The target is a glycosyl hydrolase family 28-related protein from Halocatena marina, possibly just one domain of it. The binding site spans helical residues D13, Y14, D26, A27, F30, D33, D34 and A37, strand residues L8, D10 and Y43, and loop residue G15.

Target sequence: MHESADTLFDIRDYGVTDDGEHYDTDAIQFALDDCAASGGTVYVSAGDYLSAALTVRDQTTLHVAAGATLRFVR

Starting binder, a 118-residue nanobody: EVQLVESGGGLVQPGGSLRLSCTASGMIFDLIRMGWYRQAPGNQRELAATISRSGITLYADSVKGRFTISRDKNTVYLQMNSLKPEDTAVYYCHLVQRISFPDSEDYWGQGTQVTVSS

Numbering is sequential along each chain, not by an antibody scheme. All structures and binding outcomes here are computed, not measured. Each candidate is built on and compared with the best design so far, called the parent sequence, and every substitution is in the binder.

## Candidate 1: R98K

Problem: What does R98K in CDR3 do to binding?

Solution: Predicted binding is stronger. Arginine forms a salt bridge with target D13 and a hydrogen bond to the backbone of target L8. Lysine gives up that hydrogen bond but pairs with both D10 and D13, so its compact charged tip seems better placed between these aspartates. R98K joins the parent sequence.

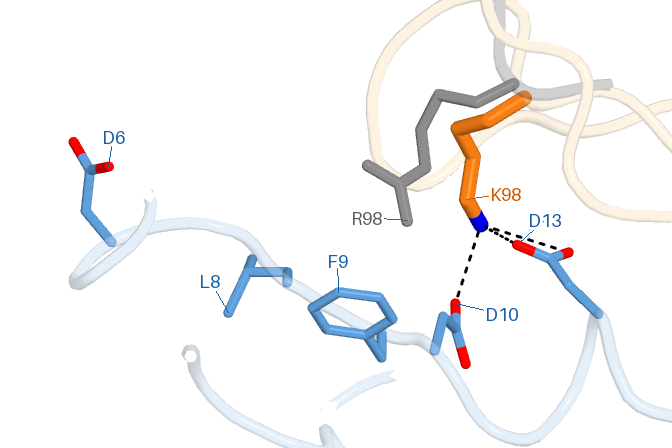
R98K near target L8, D10 and D13, with the old side chain in gray, the new one in orange and target residues in blue. Each close-up shows one of several predicted models, with close polar atoms joined by dashes; the text counts only contacts that most of the models share.

## Candidate 2: S104T

Problem: How does S104T in CDR3 fare?

Solution: Computed binding goes down sharply. Serine donates a hydrogen bond to target D13, whereas the threonine variant yields no reliable model of the complex. Threonine keeps the hydroxyl, but its extra methyl may crowd the spot or turn that hydroxyl away. S104 stays.

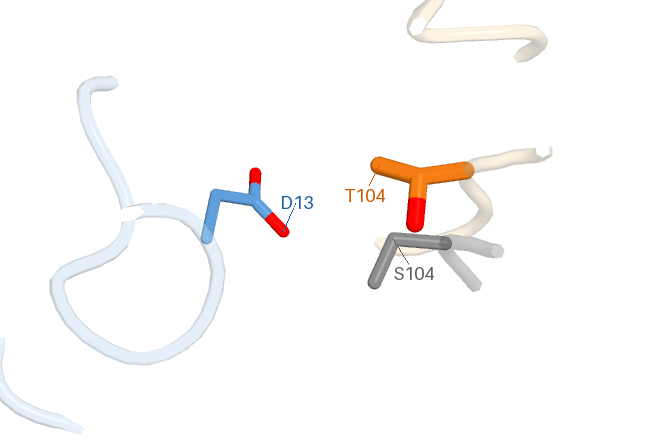
S104T beside target D13.

## Candidate 3: F101I

Problem: What is the effect of F101I in CDR3?

Solution: It is predicted to impair binding. The phenylalanine ring rests against target L8, D10 and Y43, while isoleucine only grazes L8. Binder K98 also loses its salt bridge to D10. The shorter, branched side chain apparently cannot cover this strand surface, and F101 is kept.

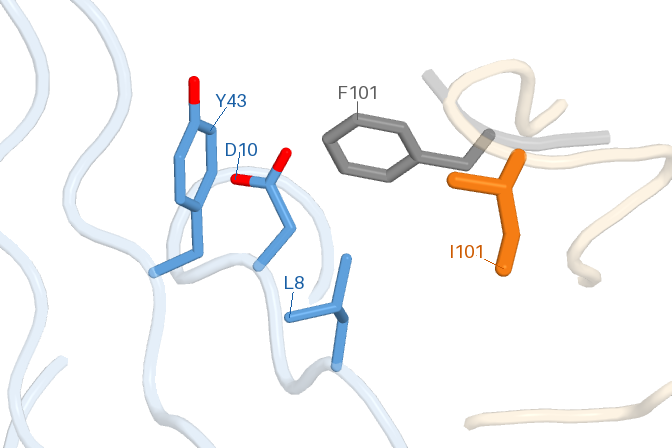
F101I with target L8, D10 and Y43.

## Candidate 4: I56W

Problem: Where does I56W in CDR2 leave the design?

Solution: It comes out behind in the prediction. Isoleucine lies against target F30, D33 and D34. Tryptophan keeps F30 and D33 but misses D34, and binder R33 loses touch with F30. The bulky ring may prevent the binder from settling onto the helix. The parent sequence stands.

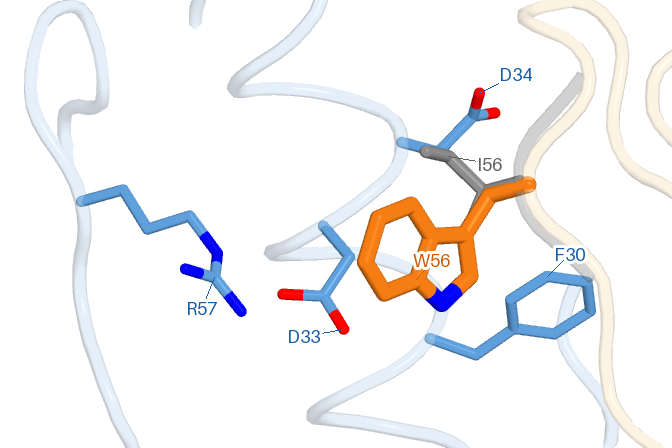
I56W with target F30, D33, D34 and R57.

## Candidate 5: T50L+I56L

Problem: What happens with T50L+I56L, both in CDR2?

Solution: Predicted binding is much weaker. Both original residues touch target F30, and I56 also reaches D33 and D34. With the leucines, no dependable binding arrangement emerges. Added bulk at 50 or altered branching at 56 could be responsible, and both substitutions are dropped.

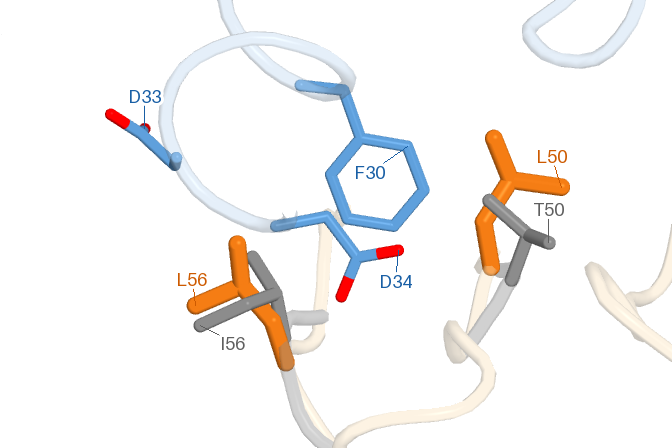
T50L+I56L around target F30, D33 and D34.

## Candidate 6: S52Y

Problem: How does the binder respond to S52Y in CDR2?

Solution: The substitution is predicted to impair binding severely. Serine sits against target F30 and D34 and hydrogen-bonds to D34. The tyrosine variant cannot be placed with confidence. Its ring is probably too large here and would carry the hydroxyl far beyond the serine's position. S52 remains.

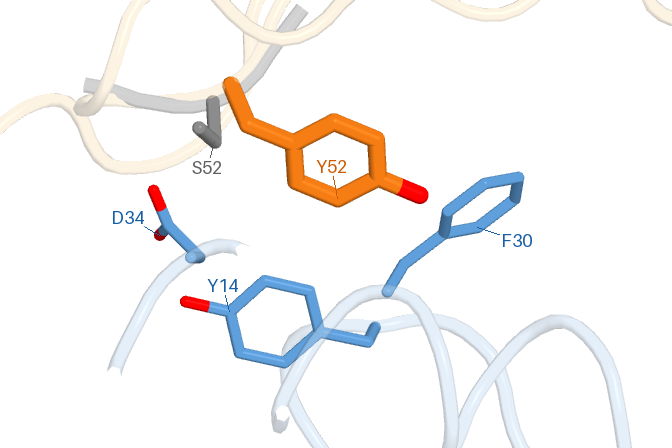
S52Y near target Y14, F30 and D34.

## Candidate 7: L58N+V96T

Problem: What comes of L58N+V96T, in CDR2 and CDR3 respectively?

Solution: The pair comes out far behind in the prediction. In the parent sequence, L58 leans on target F30 and V96 on target D13, but the variant has no trustworthy bound structure. Both substitutions make a nonpolar contact polar, which may be costly, though their effects cannot be separated. Neither is retained.

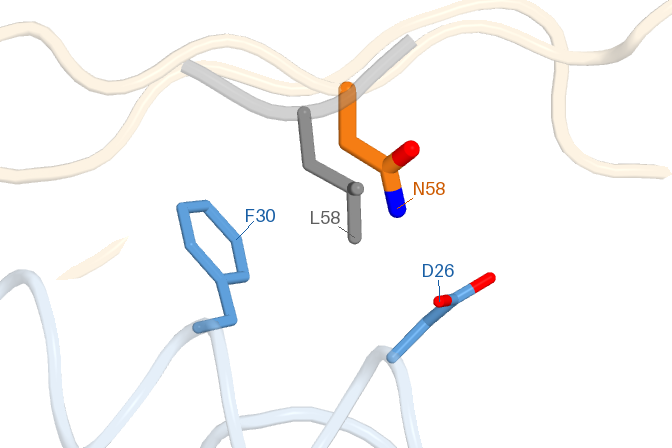
L58N, one substitution of the pair, with target D26 and F30.

## Candidate 8: L58T

Problem: What does L58T do on its own?

Solution: Computed binding goes down steeply. Leucine offers a hydrophobic surface to target F30, and with threonine the complex is no longer modeled convincingly. A shorter, more polar side chain probably covers that ring poorly, which could also apply to the earlier asparagine. L58 stays.

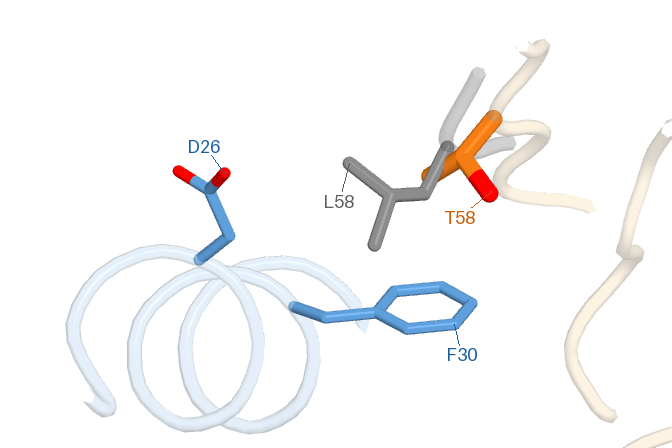
L58T beside target D26 and F30.

## Candidate 9: F101Y

Problem: How does F101Y in CDR3 compare with the parent sequence?

Solution: Predicted binding is far weaker. Phenylalanine contacts target L8, D10 and Y43, while tyrosine gives no credible placement. The added hydroxyl may lack room or be buried without a partner. Together with F101I, this suggests a need for a flat, fully nonpolar ring, so F101 remains.

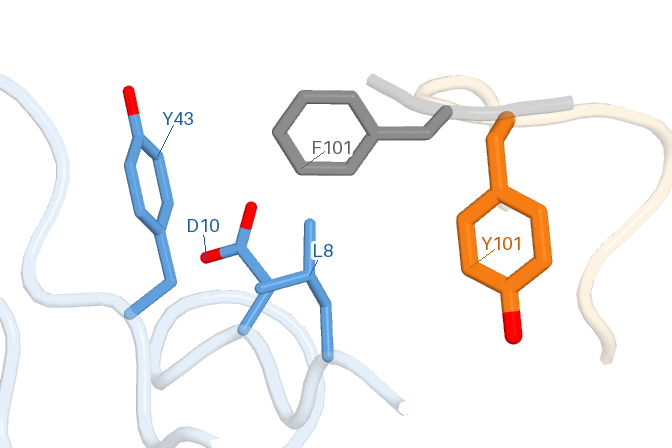
F101Y with target L8, D10 and Y43.

## Candidate 10: I32T+S52T

Problem: What follows from I32T+S52T, in CDR1 and CDR2 respectively?

Solution: Computed binding goes down. I32 touches target D13 and Y14, whereas T32 reaches only D13. T52 preserves the serine's F30 contact and D34 hydrogen bond, and picks up Y14. Nearby, binder S54 gains a hydrogen bond to the D34 backbone, but binder I56 loses contact with D34. These mixed changes do not single out a cause, and the pair is discarded.

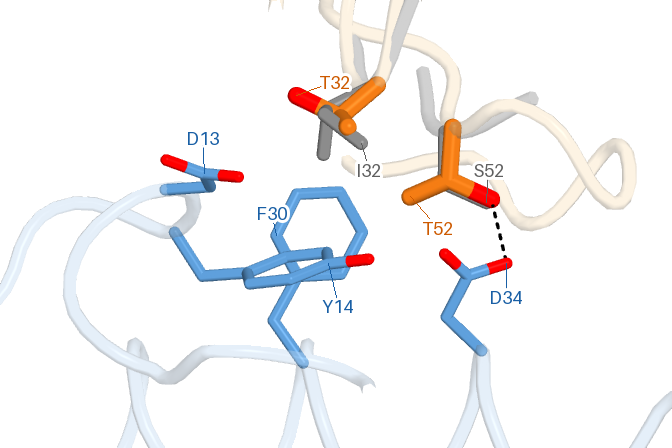
I32T+S52T with target D13, Y14, F30 and D34.

## Candidate 11: I56S+P102G

Problem: What is the result of I56S+P102G, in CDR2 and CDR3 respectively?

Solution: The combination is predicted to impair binding greatly. I56 lies on target F30, D33 and D34, and P102 just brushes target D10. The variant finds no reliable position on the target. Serine removes nonpolar surface and glycine may loosen CDR3, so either could contribute. Neither is carried forward.

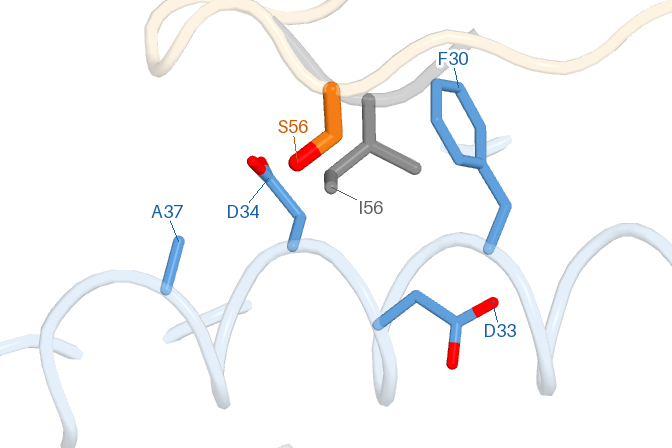
I56S, one substitution of the pair, near target F30, D33, D34 and A37.

## Candidate 12: R33W+T50M

Problem: How does R33W+T50M, in CDR1 and CDR2 respectively, turn out?

Solution: It comes out far behind in the prediction. Binder R33 hydrogen-bonds to the backbone of target D13 and lies against Y14 and F30, while T50 also touches F30. The variant's bound structure is too uncertain to read. Losing a positive charge at an acidic site may matter, as may crowding by methionine. The parent sequence is unchanged.

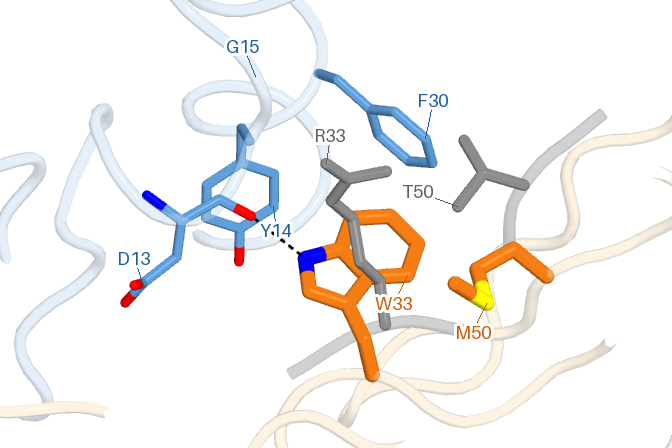
R33W+T50M with target D13, Y14, G15 and F30.

## Candidate 13: I32L

Problem: What difference does I32L in CDR1 make?

Solution: Predicted binding is much weaker. Isoleucine nestles against target D13 and Y14, but its isomer gives no dependable complex. Shape seems to matter beyond hydrophobicity: isoleucine branches next to the backbone, as does threonine, which retained a bound structure in candidate 10. I32 is kept.

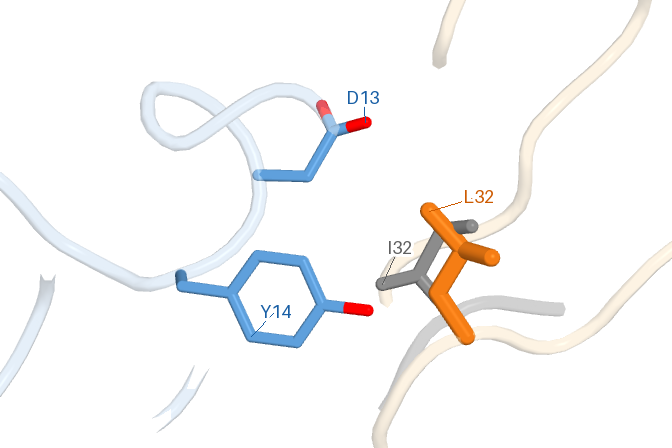
I32L beside target D13 and Y14.

## Candidate 14: S52T+L58H

Problem: What does S52T+L58H in CDR2 change?

Solution: Computed binding goes down. T52 keeps the hydrogen bond to target D34 but trades contact with F30 for Y14. H58 still touches F30, as leucine does, while binder R33 no longer reaches it. Thinner coverage of F30 is a plausible cause, though neither substitution can be blamed alone. Both are set aside.

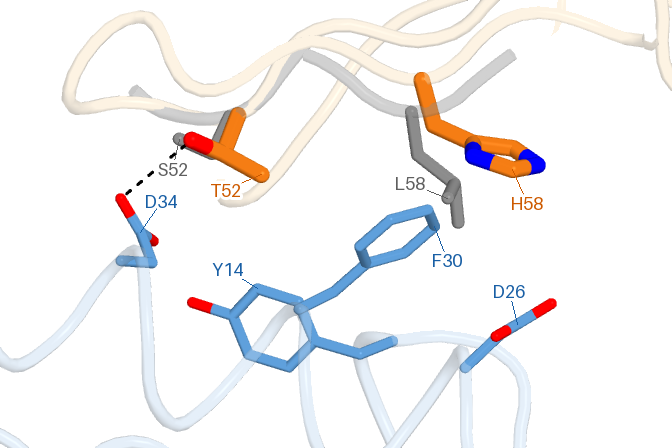
S52T+L58H with target Y14, D26, F30 and D34.

## Candidate 15: I56Y

Problem: What happens with I56Y in CDR2?

Solution: It is predicted to impair binding. Where isoleucine contacts target F30, D33 and D34, tyrosine meets only D33. As with tryptophan, a large ring seems to fit poorly against this stretch of helix. The substitution is not adopted.

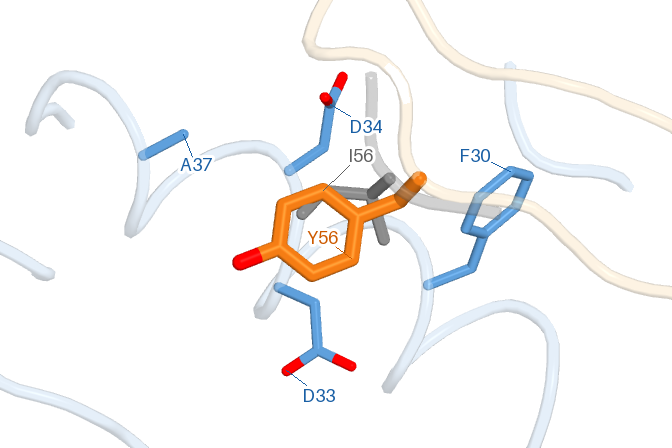
I56Y near target F30, D33, D34 and A37.

## Candidate 16: T57S+S104A

Problem: How does T57S+S104A, in CDR2 and CDR3 respectively, fare?

Solution: Predicted binding is far weaker. T57 only skims target F30, and S57 makes no consistent contact. A104 cannot form the serine's hydrogen bond to target D13 and scarcely meets that residue. Binder R33 also loses F30, and binder I56 loses D34. The missing hydrogen bond is a likely contributor, although T57S may share the cost. Neither is kept.

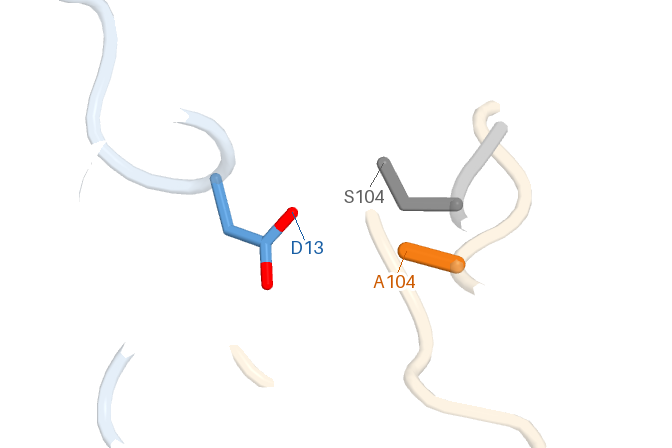
S104A, one substitution of the pair, beside target D13.

## Candidate 17: F29S+I56A

Problem: What is the effect of F29S+I56A, in CDR1 and CDR2 respectively?

Solution: The pair comes out far ahead in the prediction. Alanine touches target F30, D33 and D34, just as isoleucine does, and neither F29 nor S29 has a lasting contact with the target. The contacts therefore do not explain the gain. Alanine may let CDR2 sit closer, or serine may reshape CDR1, but neither is tested alone. Both join the parent sequence.

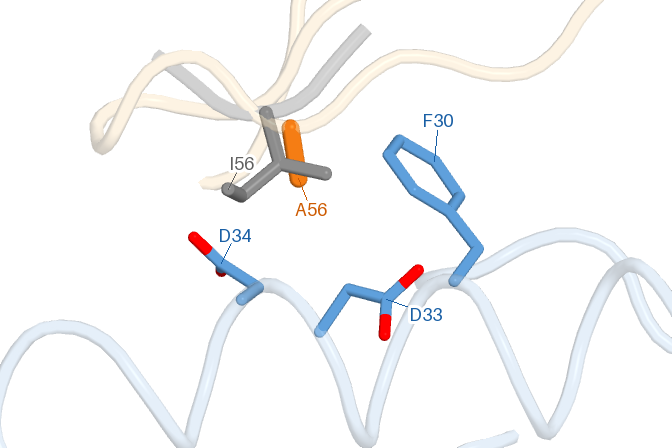
I56A, one substitution of the pair, with target F30, D33 and D34.

## What the target wants

The best design overall carries F29S+I56A+R98K. Its predicted binding is much stronger than that of the starting nanobody, and its modeled interface is moderately confident.

Final sequence: EVQLVESGGGLVQPGGSLRLSCTASGMISDLIRMGWYRQAPGNQRELAATISRSGATLYADSVKGRFTISRDKNTVYLQMNSLKPEDTAVYYCHLVQKISFPDSEDYWGQGTQVTVSS

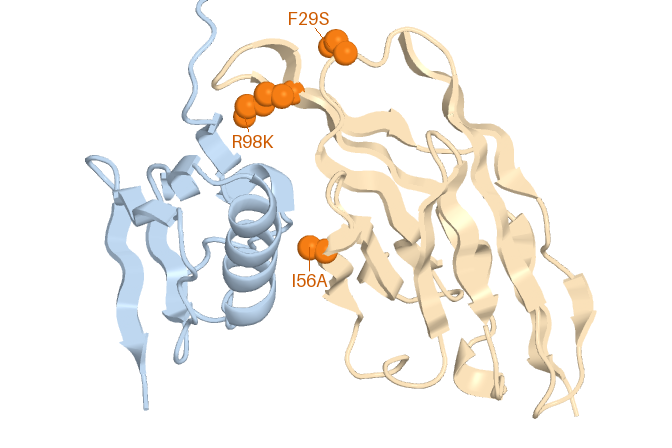
The whole final complex, with the target in pale blue, the binder in pale orange and side chains that differ from the start as orange spheres.

Around target D10 and D13, the predictions favor a lysine at binder position 98 that pairs with both aspartates, and a serine at 104 that hydrogen-bonds to D13. Binder V96 also rests on D13, and I32 fits against D13 and Y14. Binder R33 binds the D13 backbone while lying on Y14 and F30. On the strand surface at target L8 and Y43, phenylalanine is the favored residue at 101.

Around target F30 and D34, the predictions favor close, compact packing. Binder T50 and the hydrophobic L58 cover F30, while the small hydroxyl side chains of S52 and S54 hydrogen-bond to D34. Alanine suits position 56, at least alongside S29. Binder framework residue D61 lies near target D26, a possible charge repulsion that remains untested.

The predictions argue against large rings at 52 or 56, short polar side chains at 58, and isoleucine or tyrosine at 101. They also warn against assuming that similar residues are interchangeable, since I32L, F101Y and S104T each sharply weaken computed binding.